Fitting a Helical Minibinder to an EthD Domain

A protein surface that mixes greasy and charged side chains poses two problems at once. A binder must cover the nonpolar groups, yet any charge it shields from water needs a partner. The site considered here, on an EthD domain-containing protein from Sphingomonadaceae, is such a surface. It is mostly helical, with methionine, leucine and alanine lying among glutamates and arginines.

The target sequence is MFKAICLIRRKPGMTREAFIDRYENGHAVLCAKLIPGMAGYVRRYVVPDQTFLYPGAPDLDFDVVTELWYENREAYEASMKSLEDPAAAHALAEDERKLFDLSSIRRFIVEERTSALPPGGSGQ

The starting binder, 68 residues long, is GKEELRKQLKTAIKLAKELIEEAKKNGDDPDELEMVLRLLKDVYKNIDNIMDFDIIMVLAYFETIVNS

The predicted pose of the binder on its target:
């Protein structure tokens, strides 16, 4: 899988609960319809008060890790190309302004490696 | 292409600067306009290394602010 990762902070003044509700029930629904070619679409919300930081490390500056999965780079690039349509871009931008701190958004590509793990001892 | 997007960015940057000055003159809060002006400038500076989608999104962000 080819994966794009977004780190995003919610719009100032919004509660975490309101953010999750609006993202899951509004923005994510919009994106699932509008963004073509995804093989996966995942939001991973940071759980409050359960972050370990070594002394001196800066605080987390995002509320969610959003993942867009594609079969390959070409599928990702074709998806992004299709979203260059001005009407699509405007719809995304308008909705994102209501939900995200736009200055916080960082999107990057990752190289993923996975380990084979031993079968669990708990059956199955 | 990139040349058309470069022209749109230059126009958007000029307009954003004018709107920020107007907001300050009127006692309005320019923070959102100043944030998007920084995005516009960064994209303009790095235009050849940025996907057209991202340039178009920053232009769209500015447009939604202007029309709000």
């Amino acid at each position: 899988m080819f994966k794009a990762i977004c780190l995003i902070r919610r719009k100032p003044g919004m509660t975490r609960e309101a953010f999750i509700d609006r993202y899951e029930n509004g923005h994510a629904v919009l994106c699932a319809k509008l963004i073509p070619g995804m093989a996966g679409y995942v939001r991973r919300y940071v759980v409050p008060d359960q972050t370990f930081l070594y002394p001196g490390a800066p605080d987390l500056d995002f509320d969610v890790v959003t993942e867009l999965w594609y079969e390959n780079r070409e599928a990702y690039e074709a998806s992004m190309k299709s979203l260059e349509d001005p009407a699509a871009a405007h719809a995304l931008a308008e909705d994102e302004r209501k939900l995200f701190d736009l200055s916080s958004i960082r999107r990057f590509i990752v190289e993923e490696r996975t380990s084979a793990l031993p079968p669990g001892g708990s059956g199955q | 292409g990139k040349e058309e997007l470069r022209k749109q960015l230059k126009t958007a940057i000029k307009l954003a600067k004018e709107l920020i000055e107007e907001a300050k003159k009127n006692g309005d809060d320019p923070d959102e306009l100043e944030m998007v002006l920084r995005l516009l400038k960064d994209v303009y500076k790095n235009i050849d290394n940025i996907m057209d989608f991202d340039i178009i999104m920053v232009l769209a962000y500015f447009e939604t602010i202007v029309n709000s």

The binder's third helix supplies most of the contacts, running from the target's Met80 to its Arg97, while the second helix reaches Arg97, Leu102 and Ser103. All structures and changes in binding described here come from computation, and none has been confirmed by measurement. Each mutant is made from, and compared with, the best design so far, called the reference. Mutations are always in the binder.

We begin with isoleucine 56 to leucine. In the third helix, Ile56 rests against the target's Glu84. Predicted binding strength seems level with the reference. Leucine keeps that contact and reaches the target's Asp85, while the binder's Phe53 trades Arg107 for Leu92 and its Asp52 settles against Glu84. The two isomers apparently offer similar nonpolar surfaces, and isoleucine stays.

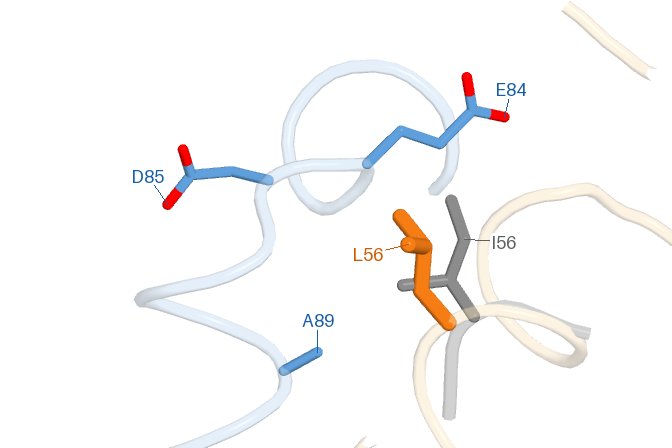
Isoleucine 56 to leucine near Glu84, Asp85 and Ala89, with the old side chain in gray, the new one in orange and target residues in blue. In every panel, a dashed line is a polar contact in that particular model; the text goes by what most predictions agree on, which may be fewer bonds.

Next comes isoleucine 65 to histidine. Ile65, near the end of the same helix, leans on the target's Arg97. The prediction is that this reduces binding. Histidine touches the same arginine, so the contacts alone do not explain the loss. An aliphatic group may suit the arginine's hydrocarbon stem better than a polar ring does.

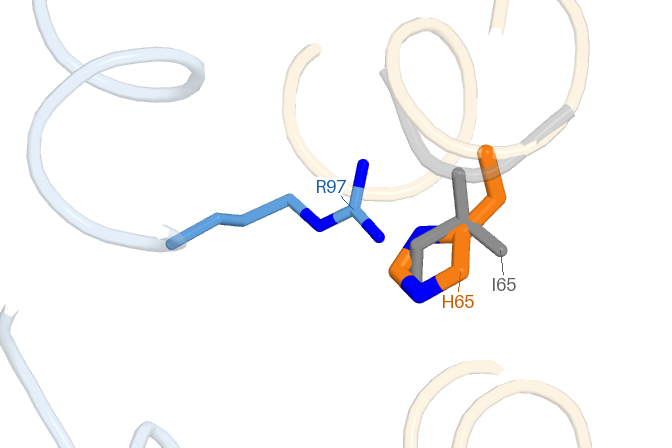
Isoleucine 65 to histidine, beside the target's Arg97.

Glutamate 32 to valine alters the second helix, where Glu32 forms a salt bridge with the target's Arg97. With this mutation, the modelled complex seems far more loosely bound. Valine finds no lasting contact, and a backbone hydrogen bond between the binder's Thr64 and Arg97 also disappears. The carboxylate may both pair with the arginine and hold it in place for other partners.

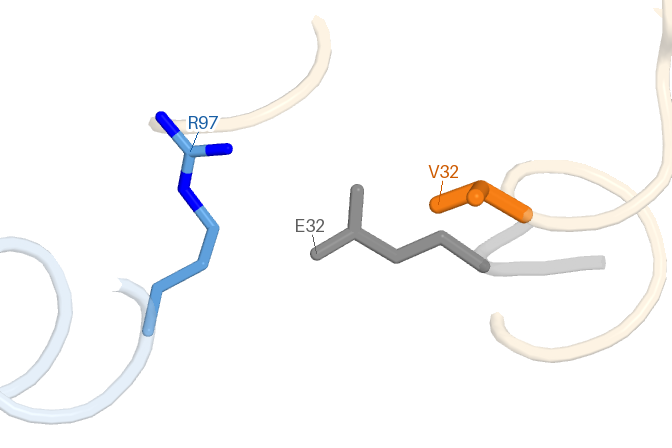
Glutamate 32 to valine, shown with the target's Arg97.

Isoleucine 56 to asparagine returns to the side chain lying against the target's Glu84. Computed binding strength seems lower than for the reference. Asparagine makes a hydrogen bond to the backbone of Glu84, and the binder's Asp52 comes into contact with that residue. Since leucine is tolerated here, the likely lesson is that the new bond does not repay the lost nonpolar surface and the cost of taking an amide out of water.

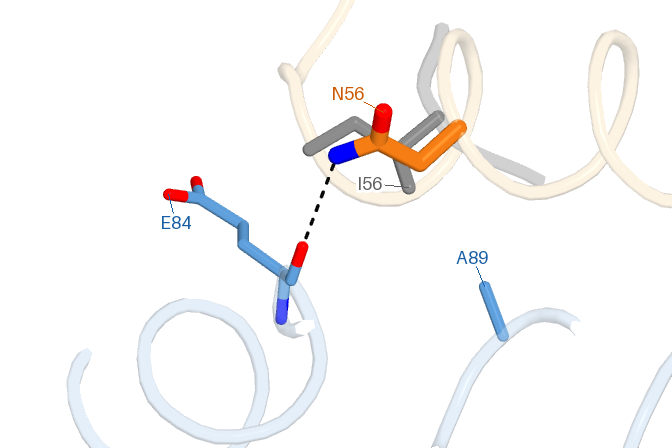
Isoleucine 56 to asparagine, near the target's Glu84 and Ala89.

Aspartate 54 to serine concerns a third-helix residue that forms a salt bridge with Arg107, on a strand of the target. The mutation is predicted to leave binding about the same. Serine only grazes the arginine. The binder's Gly1, Glu4 and Leu5 now meet Glu84, while its Met35, Met51 and Met57 lose contact with Leu102, Met80 and Ala89, respectively. The salt bridge may be worth little, or this rearrangement may offset its loss. Aspartate is retained.

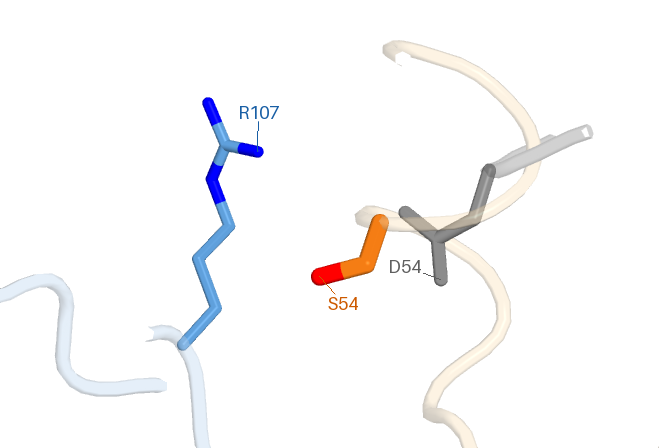
Aspartate 54 to serine, beside the target's Arg107.

The neighboring mutation is phenylalanine 53 to methionine. The ring of Phe53 lies against the target's Met80, Leu83 and Arg107. The modelled complex seems just as tightly bound. Methionine gives up the arginine but still covers Met80 and Leu83, which suggests that nonpolar bulk matters more here than aromatic character. The reference is unchanged.

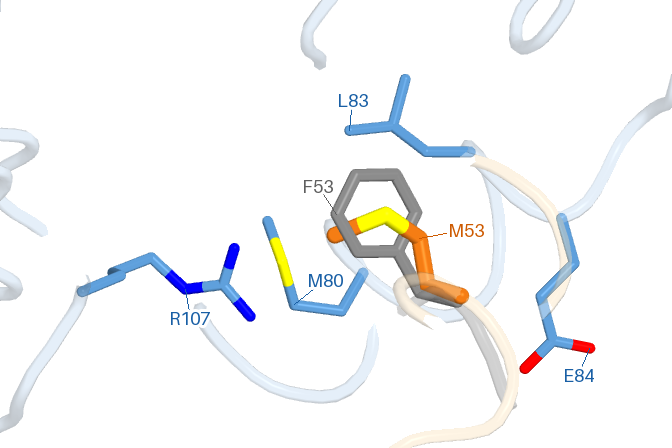
Phenylalanine 53 to methionine, among the target's Met80, Leu83, Glu84 and Arg107.

Consider alanine 60 to aspartate. Midway along the third helix, the methyl group of Ala60 touches the target's Ala89. Predicted binding strength falls far below that of the reference. The mutant has no reliable docking arrangement, so its contacts cannot be read. Plausibly, a short side chain holds its negative charge against a nonpolar spot with no partner; aspartate is also a poor helix former.

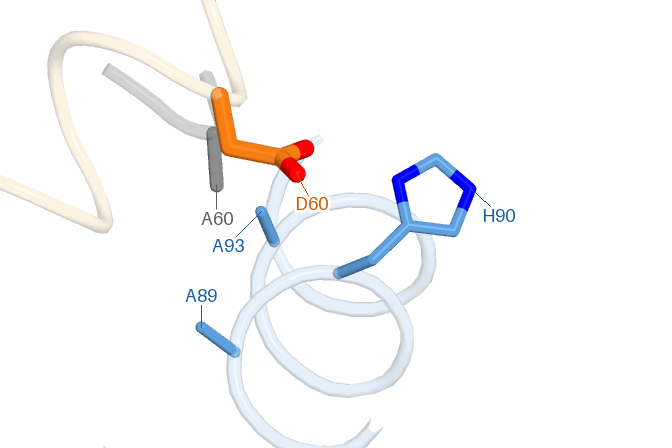
Alanine 60 to aspartate, with the target's Ala89, His90 and Ala93.

Methionine 51 to valine lies in the loop before the third helix, where Met51 contacts the target's Met80. The computation indicates no real effect on binding. The shorter valine leaves Met80 and merely brushes Arg107. This loop contact therefore appears to contribute little, and methionine remains.

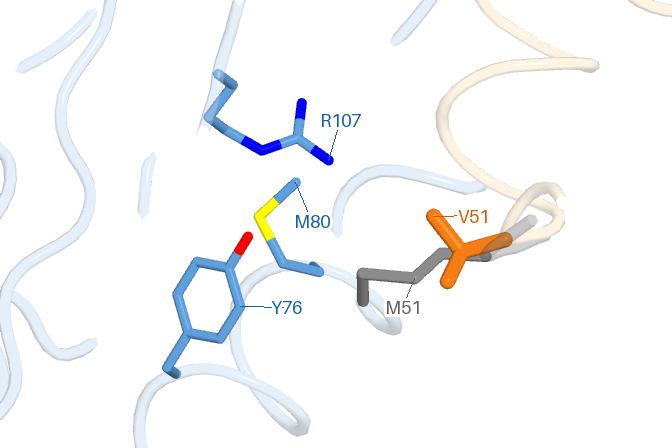
Methionine 51 to valine, near the target's Tyr76, Met80 and Arg107.

Glutamate 32 to isoleucine again replaces the salt-bridge partner of the target's Arg97. The complex is predicted to be more loosely bound. Like valine, isoleucine makes no persistent contact, and the backbone hydrogen bond between the binder's Thr64 and Arg97 is lost. The penalty is smaller than with valine, for reasons the contacts do not reveal, but both results point to a need for the charge.

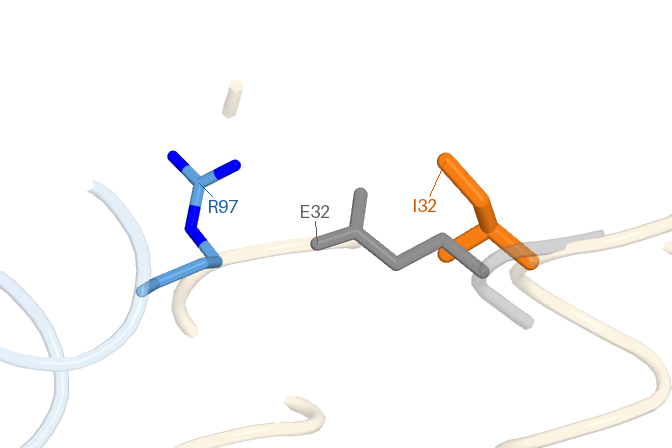
Glutamate 32 to isoleucine, shown with the target's Arg97.

Alanine 60 to lysine changes the small residue facing the target's Ala89. Computed binding strength seems higher than for the reference. Lysine keeps the Ala89 contact. Elsewhere, the binder's Glu32 gains a salt bridge with Lys11 and its Leu39 meets Leu102 and Ser103, although Thr64 leaves His90. Unlike aspartate, lysine can lay a hydrocarbon stem on the surface while keeping its charge in water, which may explain why it fits. The gain itself may come from the more distant adjustments. This mutant becomes the reference.

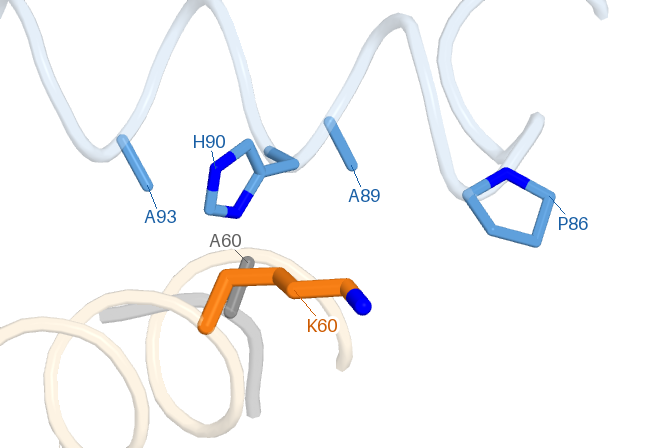
Alanine 60 to lysine, with the target's Pro86, Ala89, His90 and Ala93.

Glutamate 32 to arginine is made in this new background, where Glu32 pairs with both Lys11 and Arg97 of the target. The prediction is a large reduction in binding. No trustworthy model of the complex emerges. Repulsion is the natural inference, since a positive side chain now occupies a position that faced positive partners.

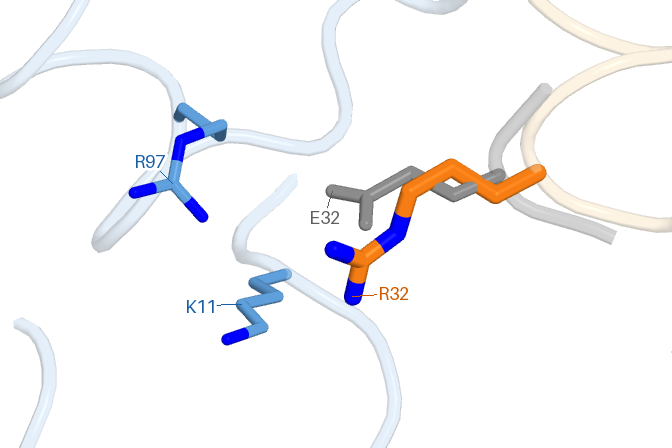
Glutamate 32 to arginine, near the target's Lys11 and Arg97.

Leucine 39 to methionine lies farther along the second helix, where Leu39 touches the target's Leu102 and Ser103. With this mutation, the modelled complex seems more tightly bound. Methionine has the same neighbors, so any advantage must be subtler than a new partner. Its flexible, unbranched chain may follow the surface more closely. Met39 joins Lys60 in the reference.

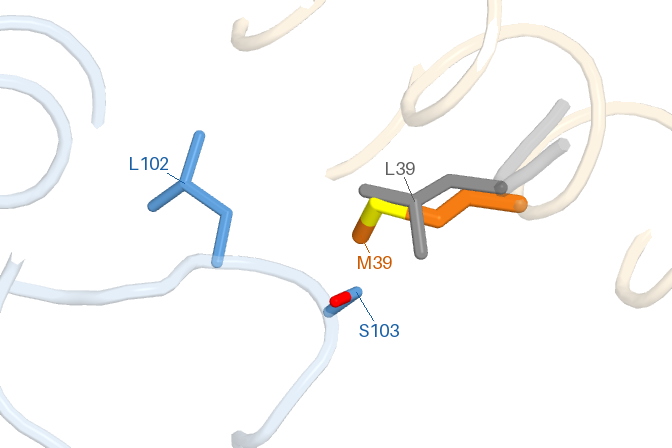
Leucine 39 to methionine, against the target's Leu102 and Ser103.

Lysine 60 to alanine restores the original residue at a position now touching the target's Ala89 and His90. Predicted binding strength seems level with the reference. Alanine reaches only Ala89, and the binder's Phe53 loses contact with Leu92. The earlier advantage of lysine is thus not evident once Met39 is present, a reminder that the value of a mutation can depend on its background. Lysine is kept.

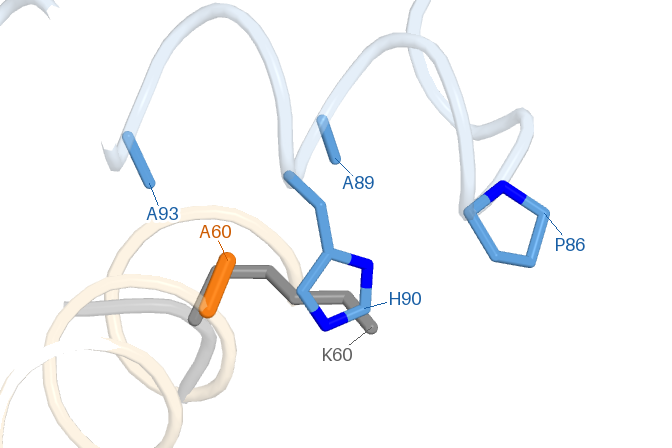
Lysine 60 to alanine, with the target's Pro86, Ala89, His90 and Ala93.

Methionine 35 to phenylalanine sits one helical turn from Met39, and Met35 shares its contacts with the target's Leu102 and Ser103. The mutation is predicted to reduce binding greatly. The ring still touches both residues, but Met39 loses Leu102, and the backbone hydrogen bond between the binder's Thr64 and Arg97 is gone. A rigid, bulky ring probably crowds a space to which methionine can adapt.

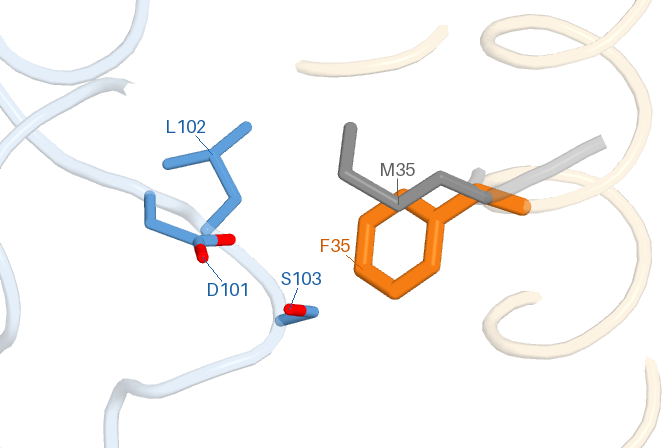
Methionine 35 to phenylalanine, near the target's Asp101, Leu102 and Ser103.

Threonine 64 to valine exchanges a hydroxyl for a methyl group in the third helix. In the reference, Thr64 lies against the target's Arg97 and shares a backbone hydrogen bond with it. The computed complex seems more tightly bound. Valine contacts Ala93, Glu94 and Arg97, though the hydrogen bond is not seen. Because the two side chains have nearly the same shape, the gain probably reflects a better nonpolar match to the alanine and the stems of the charged residues. Val64 is carried forward.

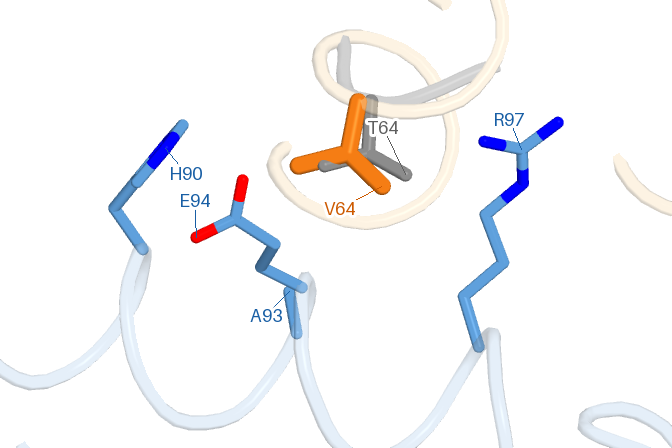
Threonine 64 to valine, among the target's His90, Ala93, Glu94 and Arg97.

Glutamate 32 to leucine is made in this updated reference, where Glu32 is still paired with the target's Arg97. Predicted binding strength seems much lower. Leucine has no stable contact with the target, and the binder's Met39 slips away from Ser103. Leucine favors helices and lacks the beta branch of valine and isoleucine, so the missing carboxylate is the likeliest common cause of these losses.

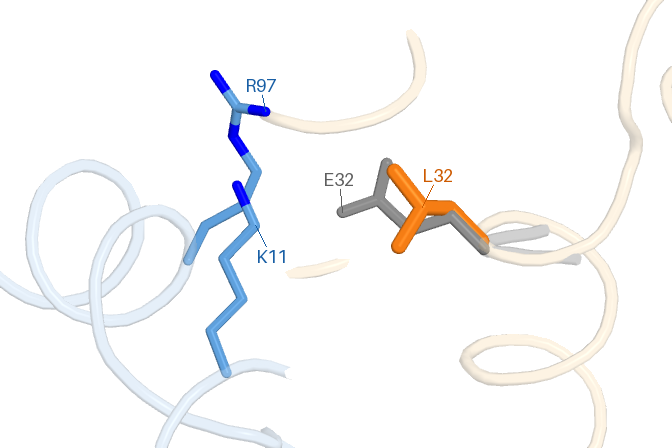
Glutamate 32 to leucine, near the target's Lys11 and Arg97.

Now take lysine 60 to tyrosine. Lys60 at this stage spans the target's Pro86, Ala89 and His90. The prediction is that binding hardly changes. Tyrosine covers the same residues, and the binder's Glu32 regains its salt bridge with Lys11. Position 60 apparently needs neither a positive charge nor a particular size, provided that nonpolar atoms face the target. Lysine stays.

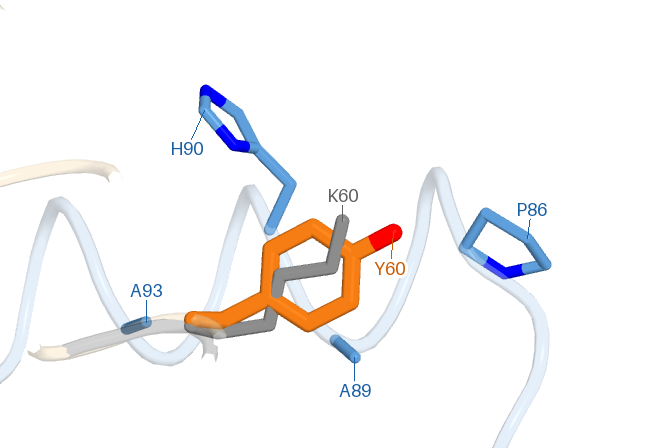
Lysine 60 to tyrosine, with the target's Pro86, Ala89, His90 and Ala93.

Glutamate 63 to glutamine neutralizes a third-helix residue that only skims the target's His90. The modelled complex seems as tightly bound as before. Glutamine makes the same marginal contact, so charge probably matters little at this edge of the interface. The mutation is not adopted.

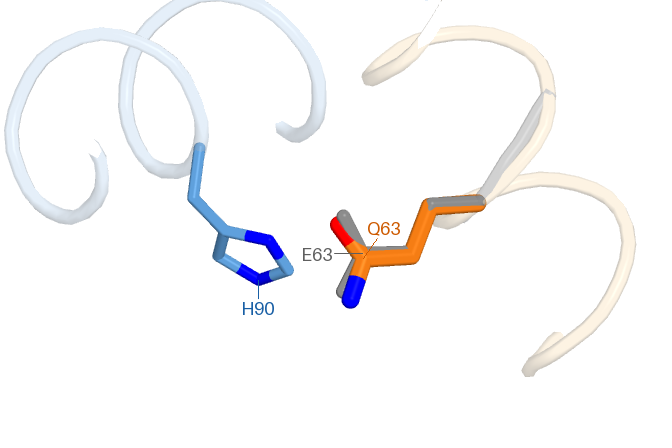
Glutamate 63 to glutamine, beside the target's His90.

Serine 68 to proline alters the binder's C-terminal residue, which lies beyond the helix and forms a hydrogen bond with the target's Arg97. Computed binding strength seems level with the reference. Proline makes only slight contact with the arginine, but a backbone hydrogen bond appears between Arg97 and the binder's Val64. One bond may substitute for the other, and serine is retained.

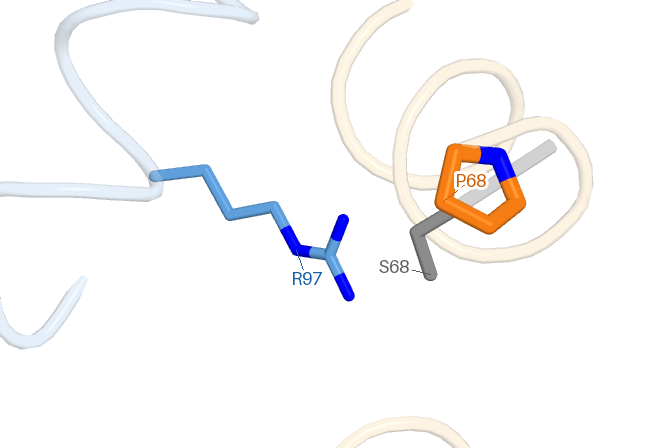
Serine 68 to proline, beside the target's Arg97.

The best design therefore carries alanine 60 to lysine, leucine 39 to methionine and threonine 64 to valine. It is predicted to bind far better than the starting binder, and its interface is modelled with confidence.

Its sequence is GKEELRKQLKTAIKLAKELIEEAKKNGDDPDELEMVLRMLKDVYKNIDNIMDFDIIMVLKYFEVIVNS

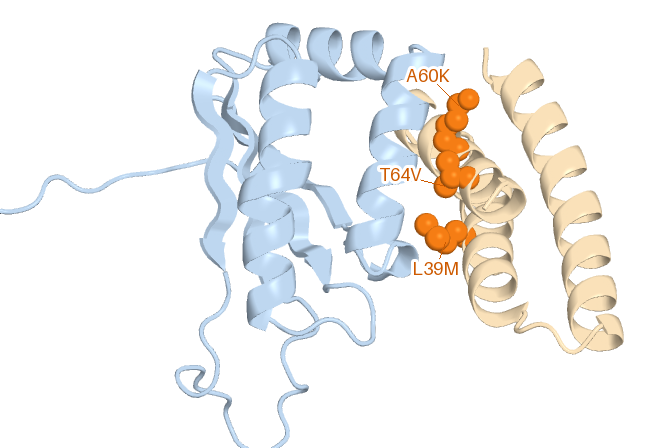
The whole final complex, with the target in pale blue, the binder in pale orange and side chains that differ from the start as orange spheres.

For this target, the predictions most clearly favor glutamate at binder position 32, opposite Arg97 and near Lys11. They also favor aliphatic side chains around the same arginine, with valine at 64 and isoleucine at 65, and flexible methionines at 35 and 39 over Leu102 and Ser103. Along the third helix, position 53 takes a large nonpolar residue against Met80 and Leu83, position 56 takes isoleucine or leucine, and position 60 accepts lysine, alanine or tyrosine. The binder's Met57 and Tyr61 cover the region around Ala93, with Tyr61 hydrogen bonding to Glu96, but neither was varied. Positions 51, 54, 63 and 68 each tolerate the substitution tried.

The predictions disfavor a nonpolar or positive residue at 32, a bulky ring at 35, aspartate at 60, and polar replacements such as asparagine at 56 or histidine at 65. The preferred binder keeps its charge pair with Arg97 and surrounds it with closely fitting nonpolar side chains.